The target is a DNA-binding Lrp family transcriptional regulator from Burkholderiales.

Target sequence: MLGFELEAFVQVSMRNDQENWHERFAEAVRDWPEVVGAFVVTGETHYLLRVLAHNLKHYSDFVLQRLYKAPGVMDIRSNIVLQTLKVDSGVPVALVTKSSSHGTAHNDR

Starting binder sequence: SLEEFFEELAELLIEMGDEAGKKPNDKLAVFAAKWPLQMLDQLVKHIDDEEVRIRAQIAAEYVREVVPKNPEIQKIAERILKKLQ

All structures and binding outcomes here are computed predictions, not measurements.

What happens if the binder changes glutamate 8 to asparagine, methionine 39 to isoleucine and glutamate 50 to proline? Glu8 rests on target Leu56, Met39 on Leu56 and Ile80, and Glu50 has no lasting contact. Computed binding goes up, making this candidate the reference, the design that later changes build on until another outscores it. Branched Ile39 sits against target Ser78 and Ile80, Asn8 only grazes Leu56, and Pro50 stays off the interface. Isoleucine may suit this target strand, though no single change can take the credit.

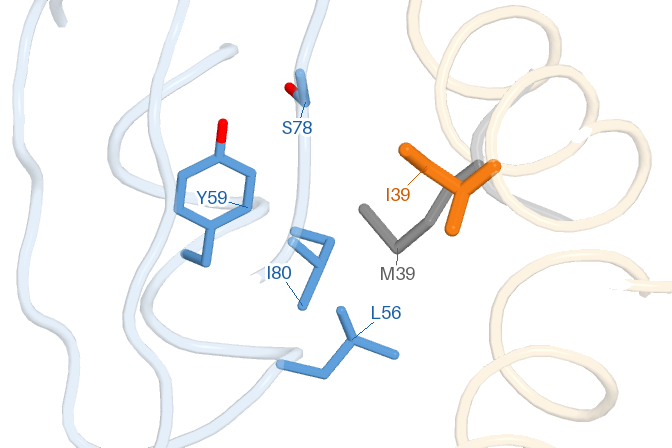
Methionine 39 (gray) to isoleucine (orange), with target Leu56, Tyr59, Ser78 and Ile80 in blue. These views use one predicted model apiece and draw its polar contacts as dashes; the description keeps to bonds found in a majority of the models.

What about leucine 9 to lysine with glutamine 42 to methionine? Leu9 lies against target Leu56, while Gln42 brushes Ser78 and Asn79. The candidate scores far below the reference. No reliable binding arrangement emerges, plausibly because a charge now faces hydrophobic Leu56.

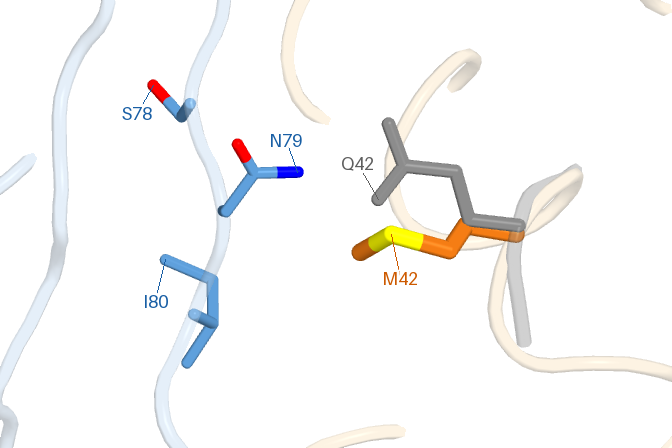
Glutamine 42 to methionine, overlaid on the earlier pose near target Ser78, Asn79 and Ile80.

How does the binder fare with glutamine 42 to valine and leucine 43 to alanine? Gln42 skims the target strand, and Leu43 meets target Leu82. The pair is computed to be unfavorable. Val42 loses touch and Ala43 hardly reaches Leu82, suggesting that these side chains are too short.

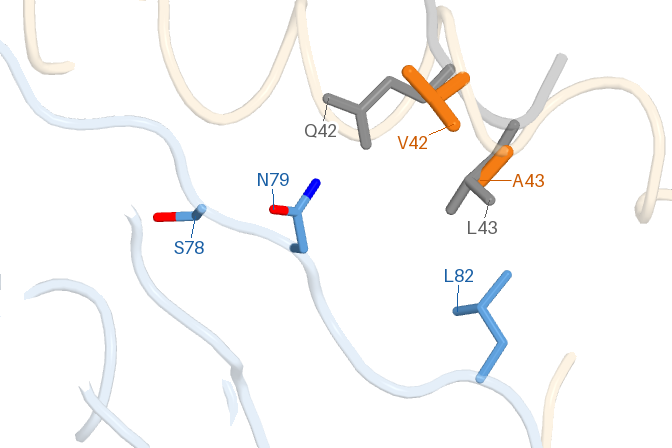
Leucine 43 to alanine and glutamine 42 to valine, beside target Ser78, Asn79 and Leu82.

What follows from methionine 16 to glutamine and lysine 34 to arginine, where neither old residue steadily touches the target? This candidate is predicted to bind better and becomes the reference. Gln16 hydrogen-bonds to target Ser60 and Arg34 just reaches target Asp75, although binder Glu15 loses its salt bridge to target Lys57. Either new polar contact could contribute.

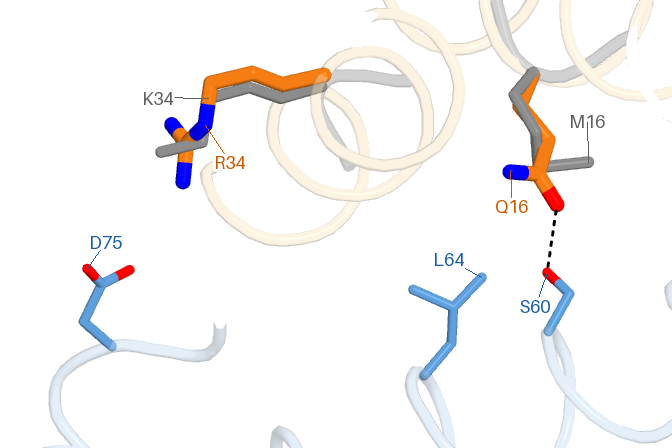
Methionine 16 to glutamine and lysine 34 to arginine, with target Ser60, Leu64 and Asp75.

What if three positions revert, glutamine 16 to methionine, arginine 34 to lysine and isoleucine 39 to methionine? Their target partners are, respectively, Ser60, Asp75 (lightly), and Ser78 with Ile80. Computed binding goes down sharply. Met16 and Lys34 let go of the target, while Met39 spreads over its Leu56, Tyr59 and Ile80. The lost polar contacts may matter, as may the fit at binder position 39.

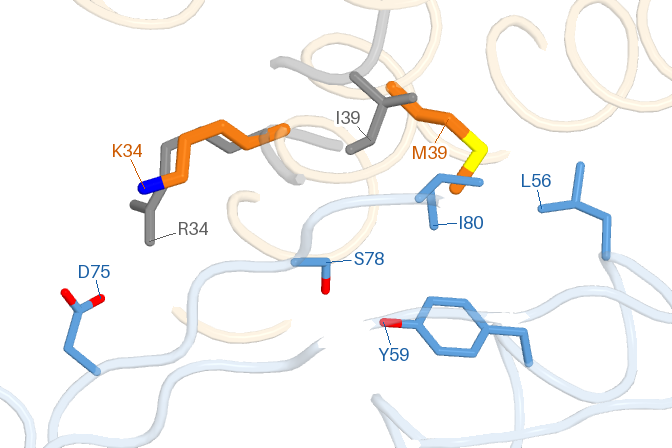
Isoleucine 39 to methionine and arginine 34 to lysine, with target Leu56, Tyr59, Asp75, Ser78 and Ile80.

And leucine 9 to serine with tryptophan 35 to glutamate? Both old residues touch target Leu56, and Trp35 also covers Tyr59 and Ser60. The candidate is predicted to bind far worse. It cannot be placed with confidence, probably because smaller polar groups replace much of the hydrophobic face.

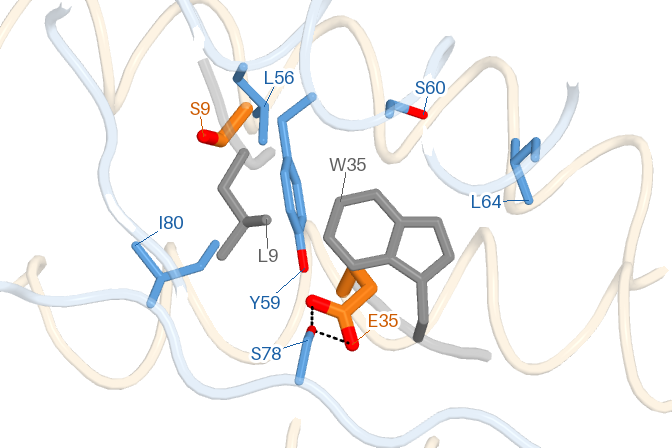
Tryptophan 35 to glutamate and leucine 9 to serine, near target Leu56, Tyr59 and Ser60.

What comes of aspartate 18 to alanine and proline 36 to alanine? Neither position holds a steady target contact. The candidate scores above the reference and replaces it. The alanines also stay clear of the target, but binder Trp35 trades target Leu56 for Val63 and a hydrogen bond to Ser78. Binder Phe5 gains target Leu6, and Gln16 loses its hydrogen bond. Removing a proline from the second helix may let neighboring Trp35 settle, but that change is not tested alone.

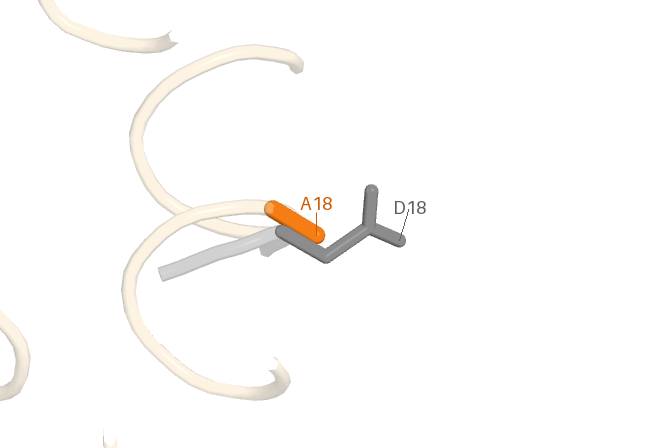
Aspartate 18 to alanine, with no target residue near enough to show.

How about arginine 34 to leucine and leucine 43 to histidine? In the current reference, Arg34 forms a salt bridge with target Asp75, and Leu43 only grazes target Leu82. Computed binding goes down. His43 sits more fully on Leu82, but the salt bridge disappears, as does binder Gln42's hydrogen bond to the backbone of target Ser78. These losses seem to outweigh the added packing.

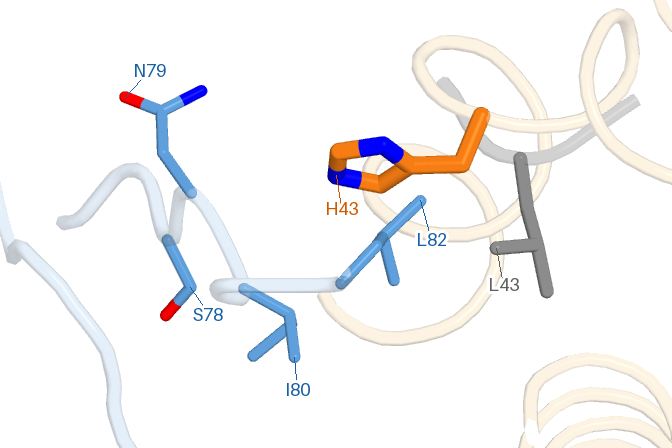
Leucine 43 to histidine, beside target Ser78, Asn79, Ile80 and Leu82.

What would you expect from phenylalanine 5 to methionine and tryptophan 35 to tyrosine? Phe5 nestles among target Leu6, Leu56 and Ile80, while Trp35 spans target Tyr59, Ser60, Val63 and Ser78. The pair is computed to be strongly unfavorable. Met5 keeps only Ile80, and Tyr35 hydrogen-bonds to Tyr59 and Ser78 but leaves Ser60. Hydrogen bonding apparently cannot make up for the original rings' packing.

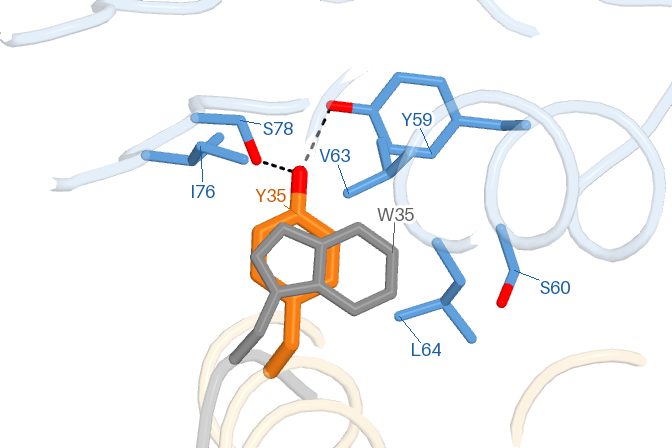
Tryptophan 35 to tyrosine, among target Tyr59, Ser60, Val63 and Ser78.

Where do phenylalanine 31 to lysine, tryptophan 35 to valine and histidine 46 to lysine lead? Phe31 fits among target Val63, Leu64, Tyr68 and Ile76, Trp35 bridges the target's helix and strand, and His46 touches target Leu82. The result scores far below the reference. There is no dependable complex to inspect, and the loss of both large aromatic side chains is the likeliest cause.

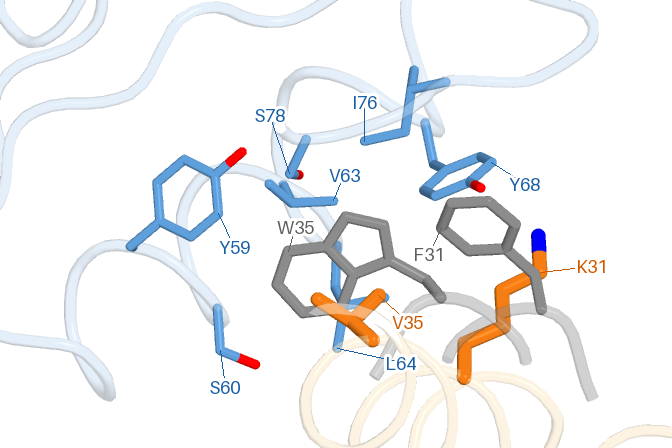
Tryptophan 35 to valine and phenylalanine 31 to lysine, near target Tyr59, Val63, Leu64, Tyr68 and Ile76.

What about phenylalanine 5 to valine with arginine 34 to asparagine? Phe5 occupies the target's Leu6, Leu56 and Ile80 patch, and Arg34 pairs with its Asp75. This candidate is predicted to bind worse. Val5 scarcely reaches Leu56, and neutral Asn34 makes no lasting contact, so lost bulk and lost charge may both count.

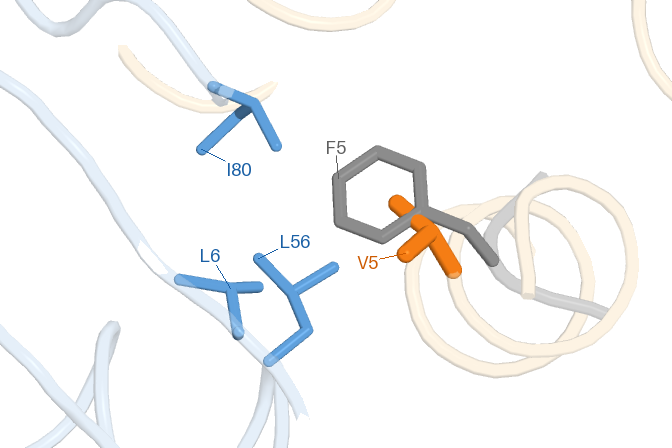
Phenylalanine 5 to valine, facing target Leu6, Leu56 and Ile80.

How do phenylalanine 31 to leucine and glutamine 42 to phenylalanine compare? Phe31 fills the patch around target Val63 and Tyr68, and Gln42 hydrogen-bonds to the target backbone at Ser78. Computed binding goes far down. The binder's placement becomes uncertain: leucine may underfill the patch, and a phenylalanine side chain cannot supply that hydrogen bond.

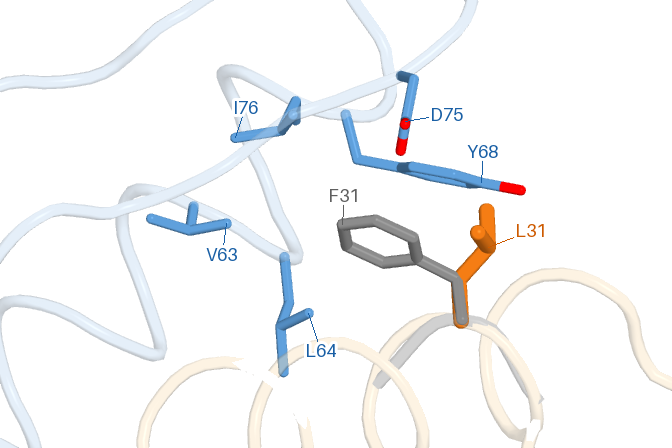
Phenylalanine 31 to leucine, overlaid on the earlier pose near target Val63, Leu64, Tyr68 and Ile76.

What if phenylalanine 5 to glutamine comes with leucine 28 to isoleucine and arginine 34 to lysine? On the target, Phe5 meets Leu6, Leu56 and Ile80, Leu28 meets Leu64 and Tyr68, and Arg34 meets Asp75. The combination is computed to be highly unfavorable. Gln5 hydrogen-bonds to the backbone of target Glu5 and Leu56, Ile28 retains only Tyr68, and Lys34 hardly touches Asp75. Shape and reach appear to matter even where charge or hydrophobicity is preserved.

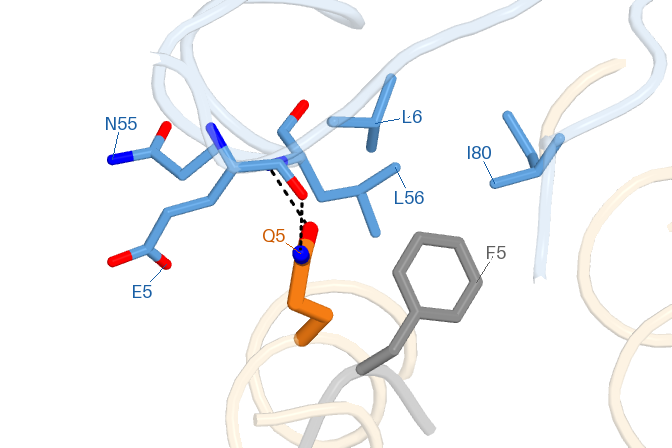
Phenylalanine 5 to glutamine, beside target Glu5, Leu6, Leu56 and Ile80.

What happens with tryptophan 35 to glutamate and leucine 43 to tryptophan? Trp35 lies between target Tyr59, Val63 and Ser78, while Leu43 brushes target Leu82. The candidate is predicted to bind much worse. Again Glu35 comes with no convincing docking, suggesting that a tryptophan at the edge cannot replace the central one.

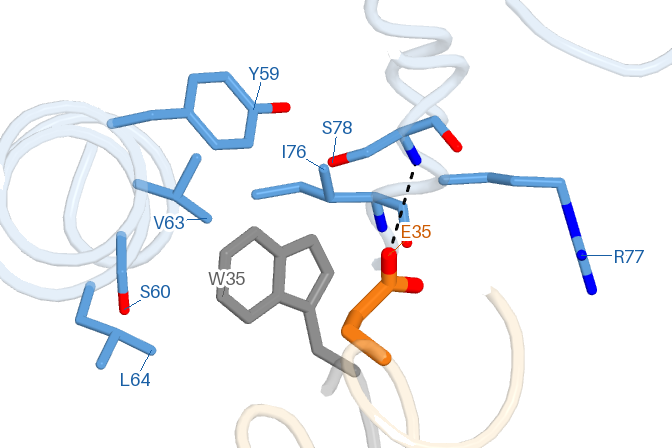
Tryptophan 35 to glutamate, among target Tyr59, Ser60, Val63 and Ser78.

And glutamine 16 to alanine with tryptophan 35 to leucine? Gln16 now just skims target Leu64, and Trp35 combines broad packing with its hydrogen bond to target Ser78. This pair scores far below the reference. Ala16 loses contact, and Leu35 touches target Ser60, Val63 and Leu64 but misses Tyr59 and Ser78. Hydrophobicity alone seems insufficient here.

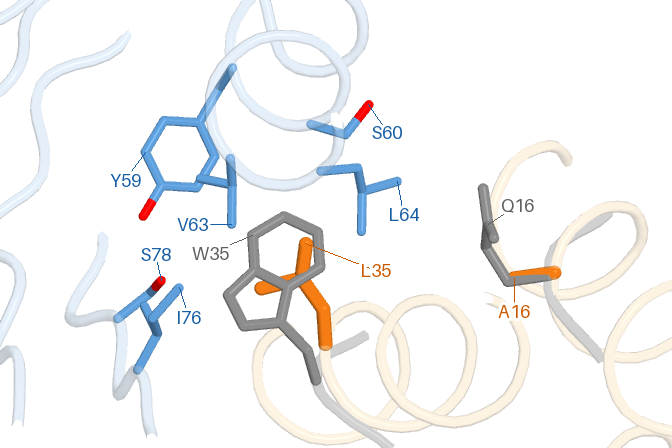
Tryptophan 35 to leucine and glutamine 16 to alanine, with target Tyr59, Ser60, Val63, Leu64 and Ser78.

What do leucine 2 to phenylalanine, asparagine 8 to methionine and leucine 12 to tyrosine do? Leu2 grazes target Leu82, Asn8 rests on target Leu56, and Leu12 on Leu56 and Ser60. Computed binding goes down. Yet Phe2 settles onto Leu82, Met8 keeps Leu56, and Tyr12 adds a hydrogen bond to Ser60. The contacts do not explain the decline.

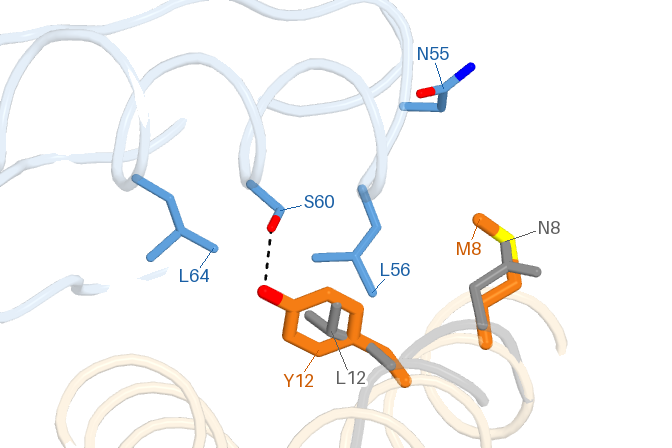
Leucine 12 to tyrosine and asparagine 8 to methionine, near target Asn55, Leu56, Ser60 and Leu64.

How about lysine 27 to arginine, alanine 32 to valine and arginine 34 to leucine? Their target partners are, respectively, Tyr68 (lightly), Leu64 and Asp75. The candidate is predicted to bind far worse. Arg27 and Val32 keep the same partners, while Leu34 forfeits the salt bridge. The earlier candidate with Leu34 suffers less, so crowding by valine may add to the cost.

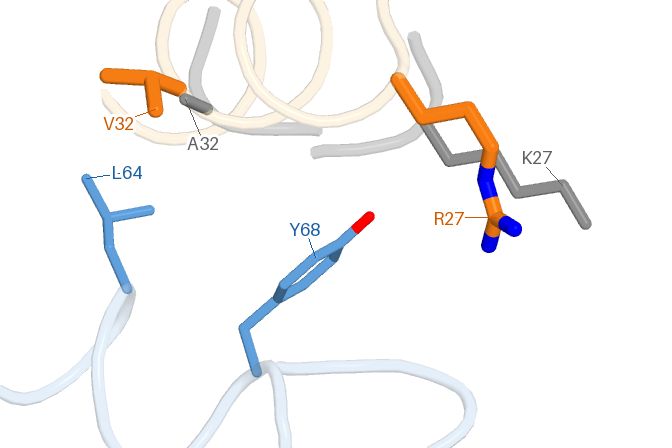
Lysine 27 to arginine and alanine 32 to valine, beside target Leu64 and Tyr68.

What follows from histidine 46 to lysine, alanine 59 to isoleucine and valine 67 to leucine? Of these binder residues, only His46 steadily touches the target, at Leu82. Computed binding is essentially unchanged, and the reference stays. Lys46 still lies on Leu82 and the other two remain off the interface, suggesting some tolerance at these positions.

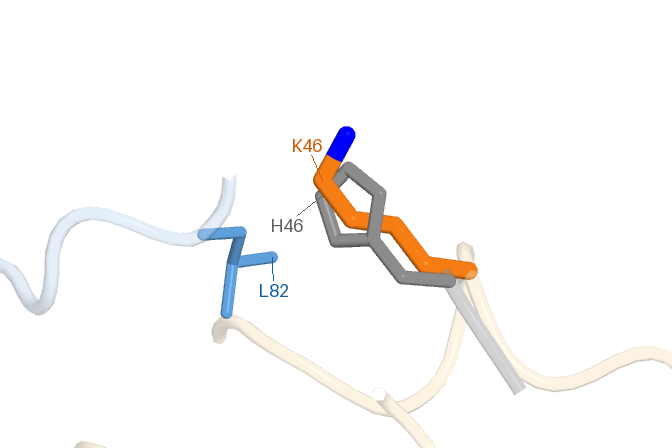
Histidine 46 to lysine, next to target Leu82.

The best design is therefore the reference carrying Asn8, Gln16, Ala18, Arg34, Ala36, Ile39 and Pro50. It is predicted to bind far better than the starting binder, with a confidently modelled interface.

Final binder sequence: SLEEFFENLAELLIEQGAEAGKKPNDKLAVFAARWALQILDQLVKHIDDPEVRIRAQIAAEYVREVVPKNPEIQKIAERILKKLQ

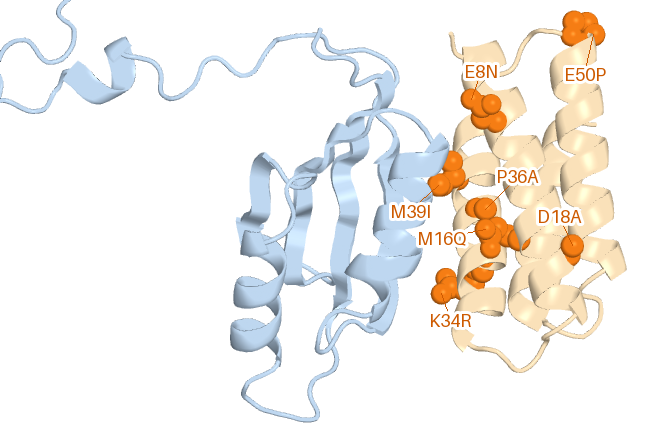
The whole final complex, with the target pale blue, the binder pale orange and side chains that differ from the start as orange spheres.

So what does this target want? The predictions favor an aromatic core on the binder: Phe5 against target Leu6, Leu56 and Ile80; Phe31 against target Val63, Leu64, Tyr68 and Ile76; and Trp35 reaching from the target helix to hydrogen-bond with Ser78. Around that core they favor binder leucines 9 and 12 on target Leu56, Leu28 and a small Ala32 on target Leu64, and Ile39 against the target strand. The preferred polar partners are binder Arg34 for target Asp75 and binder Gln42 for the backbone of target Ser78, probably helped by having no proline at binder position 36.

Because the changes come in groups, these individual roles remain inferences. Taken together, the predictions argue against shrinking the aromatic residues, putting charged or polar groups into the hydrophobic core, giving up the arginine's salt bridge, or assuming that extra bulk at the rim will help.